Q: What surface does this antibody Fv cover on its target, the signal recognition particle 19 kDa protein from a Candidatus Bathyarchaeota archaeon?

Target sequence: MRRRDEIVLWPAYFDLTKTRSQGRRVPKKLAKANPSVDDIAKALQSLNVPHRIVPDAAYPRIPYERKGMILVKKVMPKNKFIKEVAAKIESSRSISGARKT

Starting design: VH: QVQLVQSGAEVKKPGASVKVSCKASGYTSTYDNVHWVRQAPGQGLEWMGTIALSDGSTNYAQKFQGRVSMTRDTSTSTVYMELSSLRYEDTAVYYCARTVALPIGGGELYFGSYLDYWGQGTLVTVSS VL: QSVLTQPASVSGSPGQSITISCTGTSSDVVILNLVSWYQQHPGKAPKLMIYEVSKRASGVSSRFSGSKSGNTASLTISGLQAEDEADYYCFSLLRGGKMVFGGGTKLTVL

The predicted pose of the binder on its target:
Amino acid sequence: MRRRDEIVLWPAYFDLTKTRSQGRRVPKKLAKANPSVDDIAKALQSLNVPHRIVPDAAYPRIPYERKGMILVKKVMPKNKFIKEVAAKIESSRSISGARKT
Amino acid sequence: QVQLVQSGAEVKKPGASVKVSCKASGYTSTYDNVHWVRQAPGQGLEWMGTIALSDGSTNYAQKFQGRVSMTRDTSTSTVYMELSSLRYEDTAVYYCARTVALPIGGGELYFGSYLDYWGQGTLVTVSS
Amino acid sequence: QSVLTQPASVSGSPGQSITISCTGTSSDVVILNLVSWYQQHPGKAPKLMIYEVSKRASGVSSRFSGSKSGNTASLTISGLQAEDEADYYCFSLLRGGKMVFGGGTKLTVL
């Protein structure tokens, strides 16, 4: 359930394999092939932005794909925020393999 | 309920490093963030940075960039903060604090940005 | 100066209401919709009182309330009691994921 002070982020917004008419909202330079809600959540965690994950939601433009969505506290205008999240997802990809455990 | 227990007080010389631990017990989540906050004697609270437990990513206050390192050990539910090149003004109580991701029904998980659980604090004294 | 500005001290008599302000220097930098408030007694760790402007943390008296108008968040304590004497800090998110405390306010109960 979406609250009035939340915006929705769909994986399709960041998906390199989607056209803009299919729901991509960032330039391909900022997109990732087949992004997940987990990719978005990790970016939001590093930005300290409150969010909640809805794991089985279907994107209305692609209703047969149930990849989930993330509901995020609105902290800035949505289009600007989407680009910042995309940039954070992209920078996380460049830090591969460094896991401490 | 989450309980955070920190390592004991330390005395260090200028130029040395200190590593403070923060061990969690009770409910935790891979979406939890752990923050480090310090308080010099008679002064206010100062946010130092955040480590995200999901992937170990960090976000440091500009003031500490280059001197602070935050790490995690998921097998022991412990987070570490290391501060290097210590100065006299680094004398403070160092707190860990945790933002716990909450199950909210329907398979949803909520992550806030407030510090709802705090460790007891670790006094670090920098003295010659 | 902190990005979040609080008065250094406030005082009130038992039974009165008092308000502690927390003002951001720029709305483009500080996200006051996420402000939280912490109480700290001497020698103790801080305790979360209010989060997300006006939501009360579990176990916190209804005498504590929070609000926001423009670039200023406020903590209001009604029915002031001796145990409310403490330091109070606001805390919020900055752009880029940085976070900041206000400078703190010492509340004295007269």

A: It covers the end of a helix, the loop and strand that follow, and a neighboring, partly hydrophobic patch. All structures and outcomes here are computed predictions, not measurements.

Numbering is sequential along each chain; binder residues carry VH or VL, and the rest are the target's. CDR-H1 and CDR-H2 meet Gln45 and Asn48, CDR-H3 follows the strand from His51 to Val54, and VL reaches Lys73 and Val75. Each variant is made from, and compared with, the best design so far, the incumbent.

Q: What does VH phenylalanine 111 to tyrosine do in CDR-H3?

A: Predicted affinity stays about the same, so the incumbent stands. Both residues rest against His51 and hydrogen-bond to it backbone to backbone. Tyrosine also reaches Gln45, with no evident benefit.

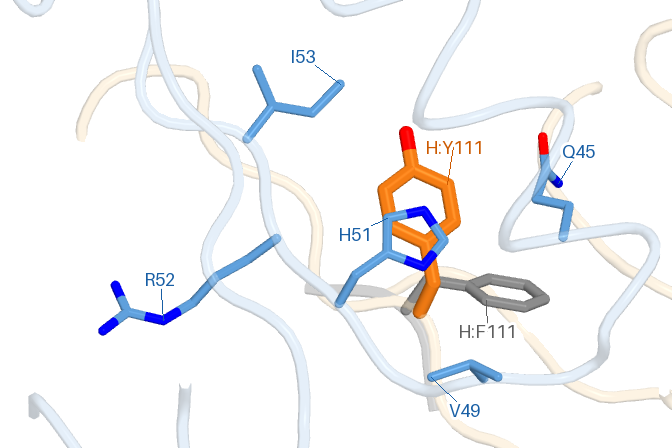
VH phenylalanine 111 to tyrosine near Gln45 and His51, with the old side chain gray, the new one orange and target residues blue. These views use one predicted model apiece and draw its polar contacts as dashes; the description keeps to bonds found in a majority of the models.

Q: What about VH asparagine 33 to aspartate, in CDR-H1?

A: It is predicted to weaken binding greatly and is discarded. Asparagine hydrogen-bonds to Asn48 and the Gln45 backbone, whereas the variant cannot be placed reliably. Aspartate is charged and lacks the amide's hydrogen-bond donor, which this site probably needs.

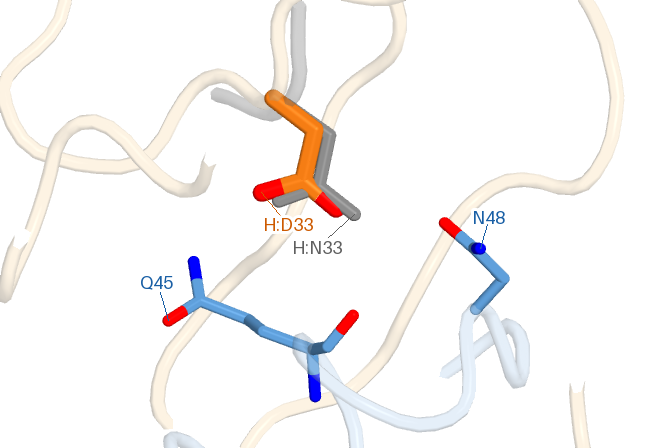
VH asparagine 33 to aspartate, overlaid on the earlier pose beside Gln45 and Asn48.

Q: And VH phenylalanine 111 to leucine?

A: Predicted affinity increases, making this the incumbent. Leucine keeps the His51 contacts and leans on Gln45, which gains hydrogen bonds to VH Asn33 and the VH Asp32 backbone. Since tyrosine also reaches Gln45, the benefit may come from the smaller leucine letting CDR-H1 settle closer.

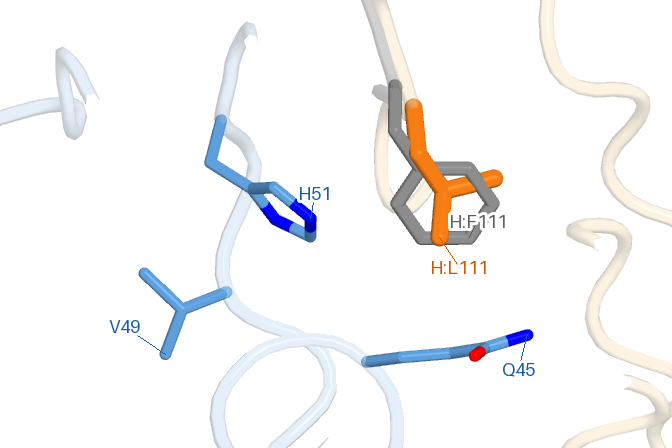
VH phenylalanine 111 to leucine, with Gln45, Val49 and His51.

Q: How does VH asparagine 33 to aspartate fare in this new background?

A: Predicted affinity again decreases sharply, and asparagine stays. Its amide now also bonds to the Gln45 side chain, while aspartate leaves no dependable model of the complex. Matching the shape is apparently not enough.

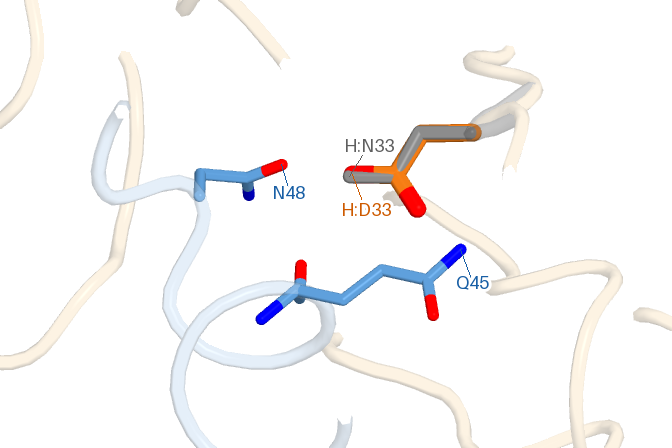
VH asparagine 33 to aspartate, superimposed on the incumbent's pose near Gln45 and Asn48.

Q: What comes of VL glutamate 52 to aspartate, in CDR-L2?

A: Predicted binding is essentially unchanged, so glutamate remains. Either acid forms a salt bridge with Lys73, whose flexible side chain can presumably accommodate the shorter reach.

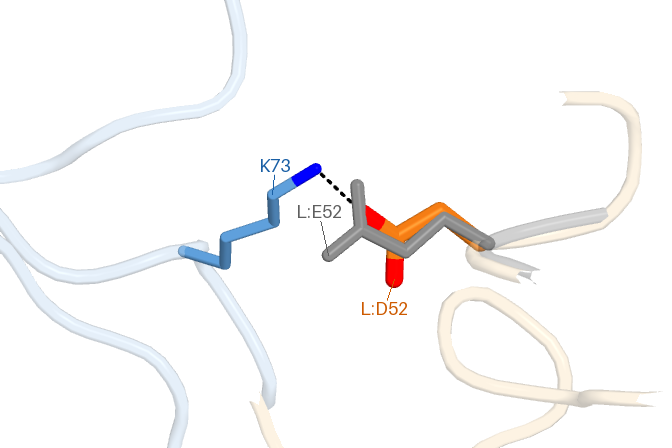
VL glutamate 52 to aspartate, beside Lys73.

Q: What about VH serine 113 to phenylalanine, in CDR-H3?

A: This mutation is predicted to diminish binding severely and is dropped. Serine sits against Pro50; with phenylalanine, the binder's placement becomes uncertain. There may be too little room for an aromatic ring.

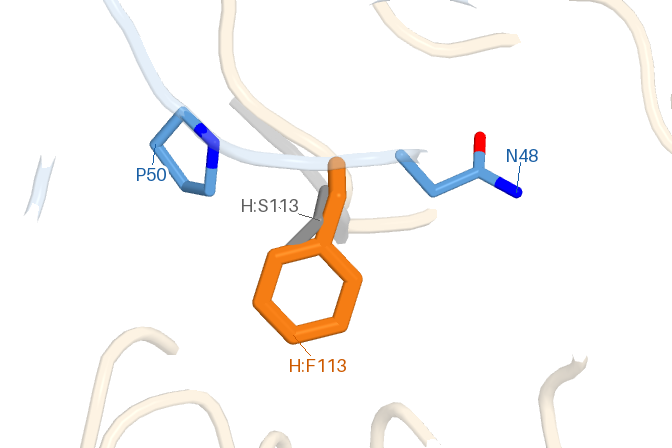
VH serine 113 to phenylalanine, with Asn48 and Pro50.

Q: And VL isoleucine 31 to phenylalanine, in CDR-L1?

A: It is predicted to strengthen binding and joins the incumbent. Both side chains lie against Val75, so no new partner explains the gain. The broader ring may cover that hydrophobic spot more fully.

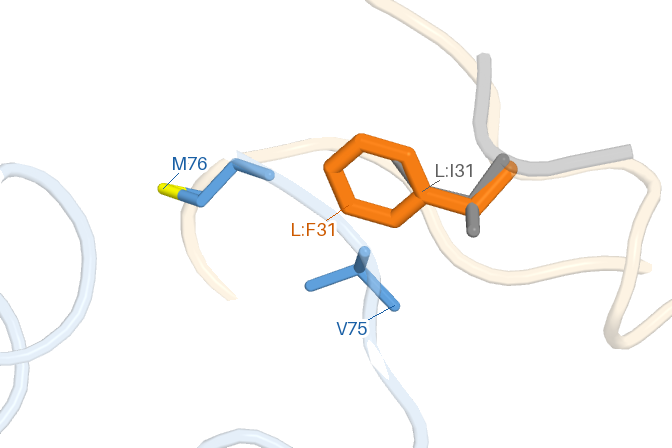
VL isoleucine 31 to phenylalanine, near Val75 and Met76.

Q: What does VH proline 103 to serine do in CDR-H3?

A: Predicted affinity holds steady, and proline stays. Neither residue makes a consistent contact with the target, and the loop seems not to depend on proline's rigidity.

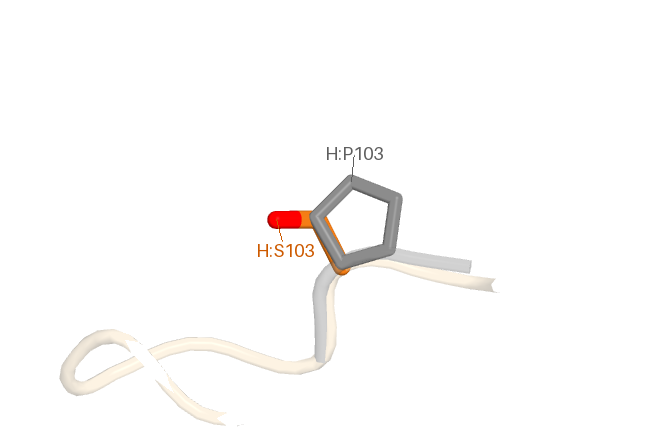
VH proline 103 to serine, with no target residue near enough to show.

Q: What happens with VL phenylalanine 31 to valine?

A: Predicted affinity decreases, so phenylalanine is retained. Valine still touches Val75, but like isoleucine it offers less surface than the ring, which suggests a preference for broad hydrophobic coverage.

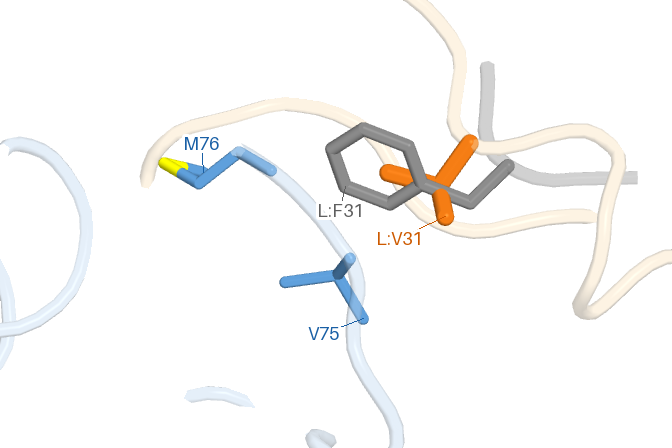
VL phenylalanine 31 to valine, beside Val75 and Met76.

Q: How about VH serine 54 to glycine, in CDR-H2, together with VH leucine 111 to isoleucine?

A: The pair is predicted to weaken binding, and neither is kept. Glycine gives up serine's hydrogen bond to Gln45 and only grazes that residue and Lys42. Isoleucine preserves the His51 contacts but rests on Ile53 instead of Gln45. Both mutations thus take contacts from Gln45, and its new bond to the VH Thr30 backbone apparently does not compensate. Either could be responsible.

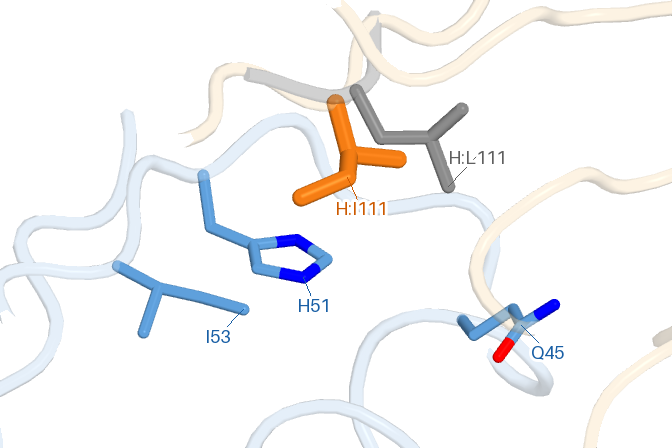
VH leucine 111 to isoleucine, with Gln45, His51 and Ile53.

Q: And VH tyrosine 31 to tryptophan with VH asparagine 33 to phenylalanine, both in CDR-H1?

A: Predicted affinity decreases steeply, so the incumbent stands. In its model, tyrosine lies against Ala41, Gln45, His51 and Ile53, hydrogen-bonding to His51 and the Ala41 backbone, while asparagine bonds to Gln45 and Asn48. The variant yields no trustworthy arrangement. Larger rings probably crowd the helix and sacrifice polar contacts, though their separate effects are unknown.

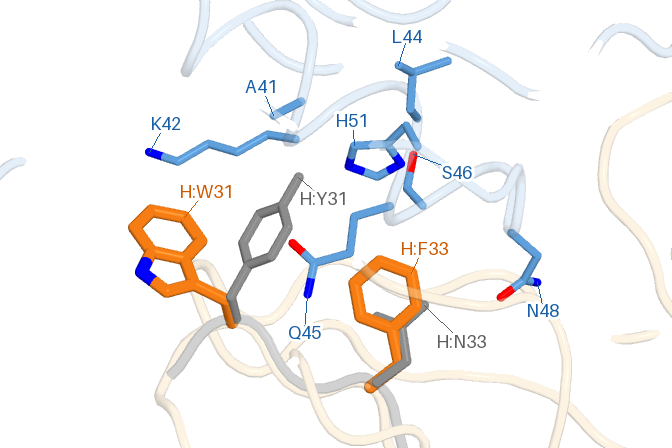
VH tyrosine 31 to tryptophan and VH asparagine 33 to phenylalanine, overlaid on the earlier pose near Ala41, Gln45, Asn48 and His51.

Q: What comes of VH serine 57 to glycine, in CDR-H2?

A: It makes little difference to predicted binding and is not adopted. Serine merely brushes Ser46, so glycine, which has no lasting contact, presumably loses little.

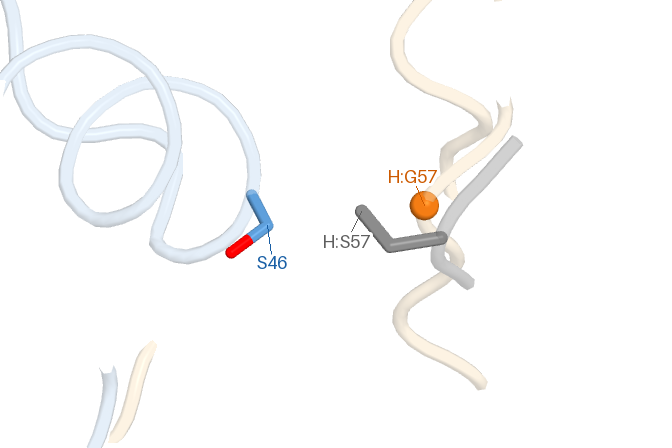
VH serine 57 to glycine, near Ser46.

Q: What about VH glycine 107 to glutamine, in CDR-H3?

A: Predicted affinity is much the same, and glycine remains. Glycine skims Ile53 and Pro55, while glutamine settles against Pro55. That contact may be too peripheral to repay the cost of ordering a flexible side chain.

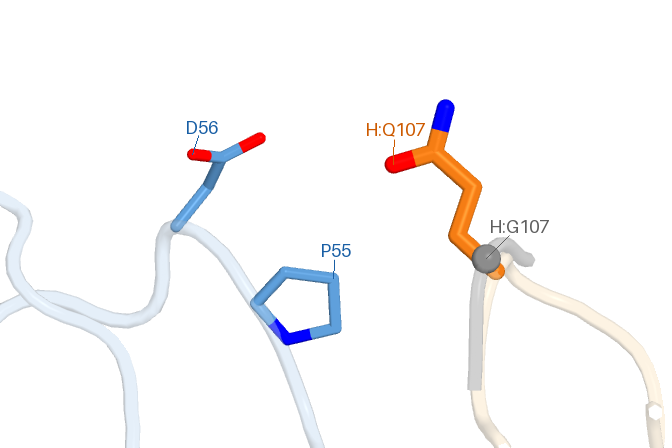
VH glycine 107 to glutamine, with Pro55 and Asp56.

Q: And VH leucine 53 to threonine, in CDR-H2?

A: No real change in binding is predicted, so leucine stays. Both residues hardly reach Gln45, which probably explains why size and polarity matter little here.

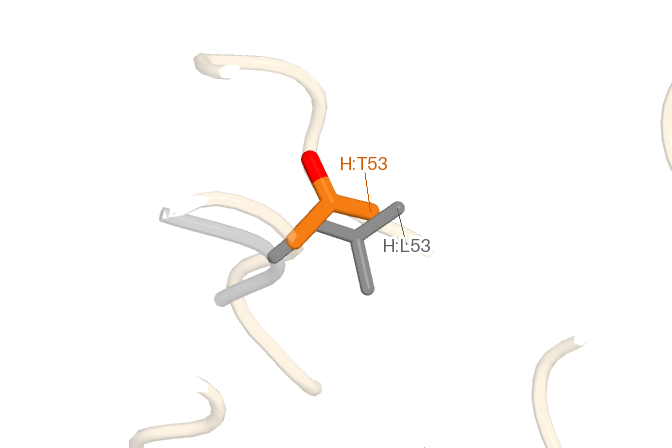
VH leucine 53 to threonine, with no target residue close enough to draw.

Q: What happens when VH serine 113 to asparagine is combined with VL glycine 96 to leucine, in CDR-L3?

A: Together they are predicted to boost binding, and both enter the incumbent. Asparagine keeps serine's contact with Pro50 and adds a hydrogen bond to the Asn48 backbone, apparently fitting where phenylalanine does not. Where glycine only grazes Leu47, leucine nestles against Leu47, Met76, Phe81 and Glu84, a largely hydrophobic patch suited to its side chain.

Nearby, VL Gly97 gains a backbone hydrogen bond with Leu47, and VL Leu93 leaves Val49. VL Arg95 loses its salt bridge with Glu84 but also escapes the like charge of Lys80. Both mutations plausibly help, but neither is tested alone.

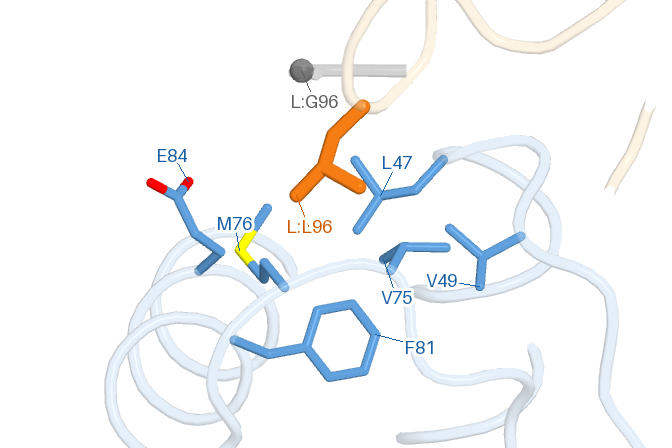
VL glycine 96 to leucine, among Leu47, Met76, Phe81 and Glu84.

Q: How does VH alanine 52 to lysine, in CDR-H2, fare alongside VH glycine 112 to serine, in CDR-H3?

A: This variant is predicted to diminish binding and is set aside. Lysine retains alanine's contact with Gln45 and adds hydrogen bonds to Ser46 and the Lys42 backbone; serine, like glycine, scarcely meets Pro50. Packing on Ile53 also grows, yet Gln45 loses hydrogen bonds to VH Asp32 and VH Asn33. The long lysine may disturb that network, although serine could also alter the loop's shape.

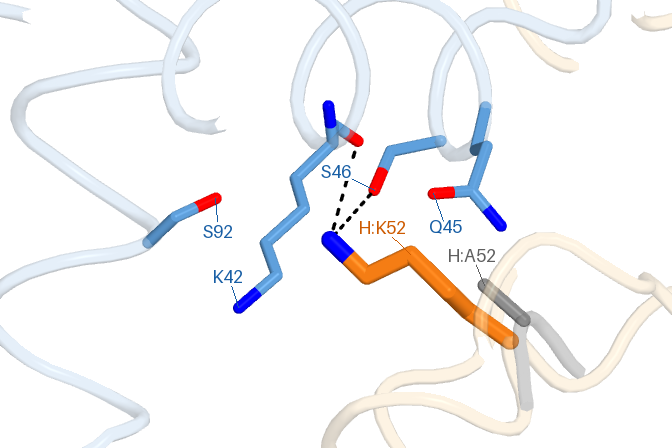
VH alanine 52 to lysine, beside Lys42, Gln45 and Ser46.

Q: And VH asparagine 33 to glutamate with VL glutamate 52 to alanine?

A: Predicted affinity decreases, and neither mutation is carried forward. The new glutamate touches Gln45 but lacks asparagine's hydrogen bonds, while VH Asp32 loses its bond to Gln45 and VH Thr50 lets go of Asn48. Alanine cannot form the salt bridge with Lys73. Losses at either site could account for the result.

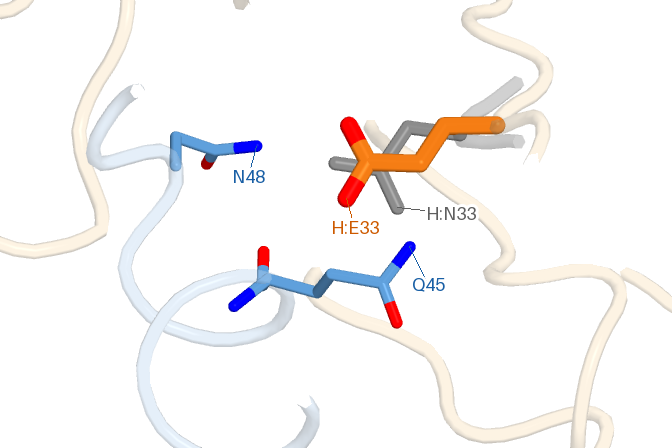
VH asparagine 33 to glutamate, with Gln45 and Asn48.

Q: Which design is best overall?

A: It combines VH phenylalanine 111 to leucine, VH serine 113 to asparagine, VL isoleucine 31 to phenylalanine and VL glycine 96 to leucine. Its predicted affinity is far above that of the start, and its interface is modelled with confidence.

Final design: VH: QVQLVQSGAEVKKPGASVKVSCKASGYTSTYDNVHWVRQAPGQGLEWMGTIALSDGSTNYAQKFQGRVSMTRDTSTSTVYMELSSLRYEDTAVYYCARTVALPIGGGELYLGNYLDYWGQGTLVTVSS VL: QSVLTQPASVSGSPGQSITISCTGTSSDVVFLNLVSWYQQHPGKAPKLMIYEVSKRASGVSSRFSGSKSGNTASLTISGLQAEDEADYYCFSLLRLGKMVFGGGTKLTVL

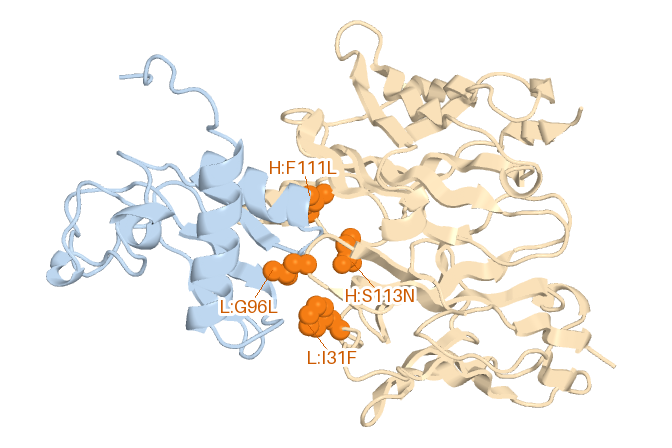
The whole final complex, with the target pale blue, the binder pale orange and the side chains that differ from the start as orange spheres.

Q: What does this target want from a binder?

A: The predictions favor compact polar side chains around Gln45 and Asn48, above all the amide of VH Asn33, supported by VH Thr50 and VH Ser54. Along the strand, they favor backbone pairing through VH Leu109 and VH Leu111, with leucine preferred to an aromatic ring at the latter. Acids at VH 108 and VL 52 complement Arg52 and Lys73.

On the hydrophobic patch, they favor a broad ring at VL 31 over Val75. Leucine at VL 96, against Leu47, Met76 and Phe81, is favored in combination with asparagine at VH 113, beside Pro50.

They argue against aspartate at VH 33, a bulky ring at VH 113, a small side chain at VL 31, and combinations that disturb the hydrogen bonds around Gln45, even when these add other contacts. The mutations at the fringe, at VH 53, 57, 103 and 107, offer little either way.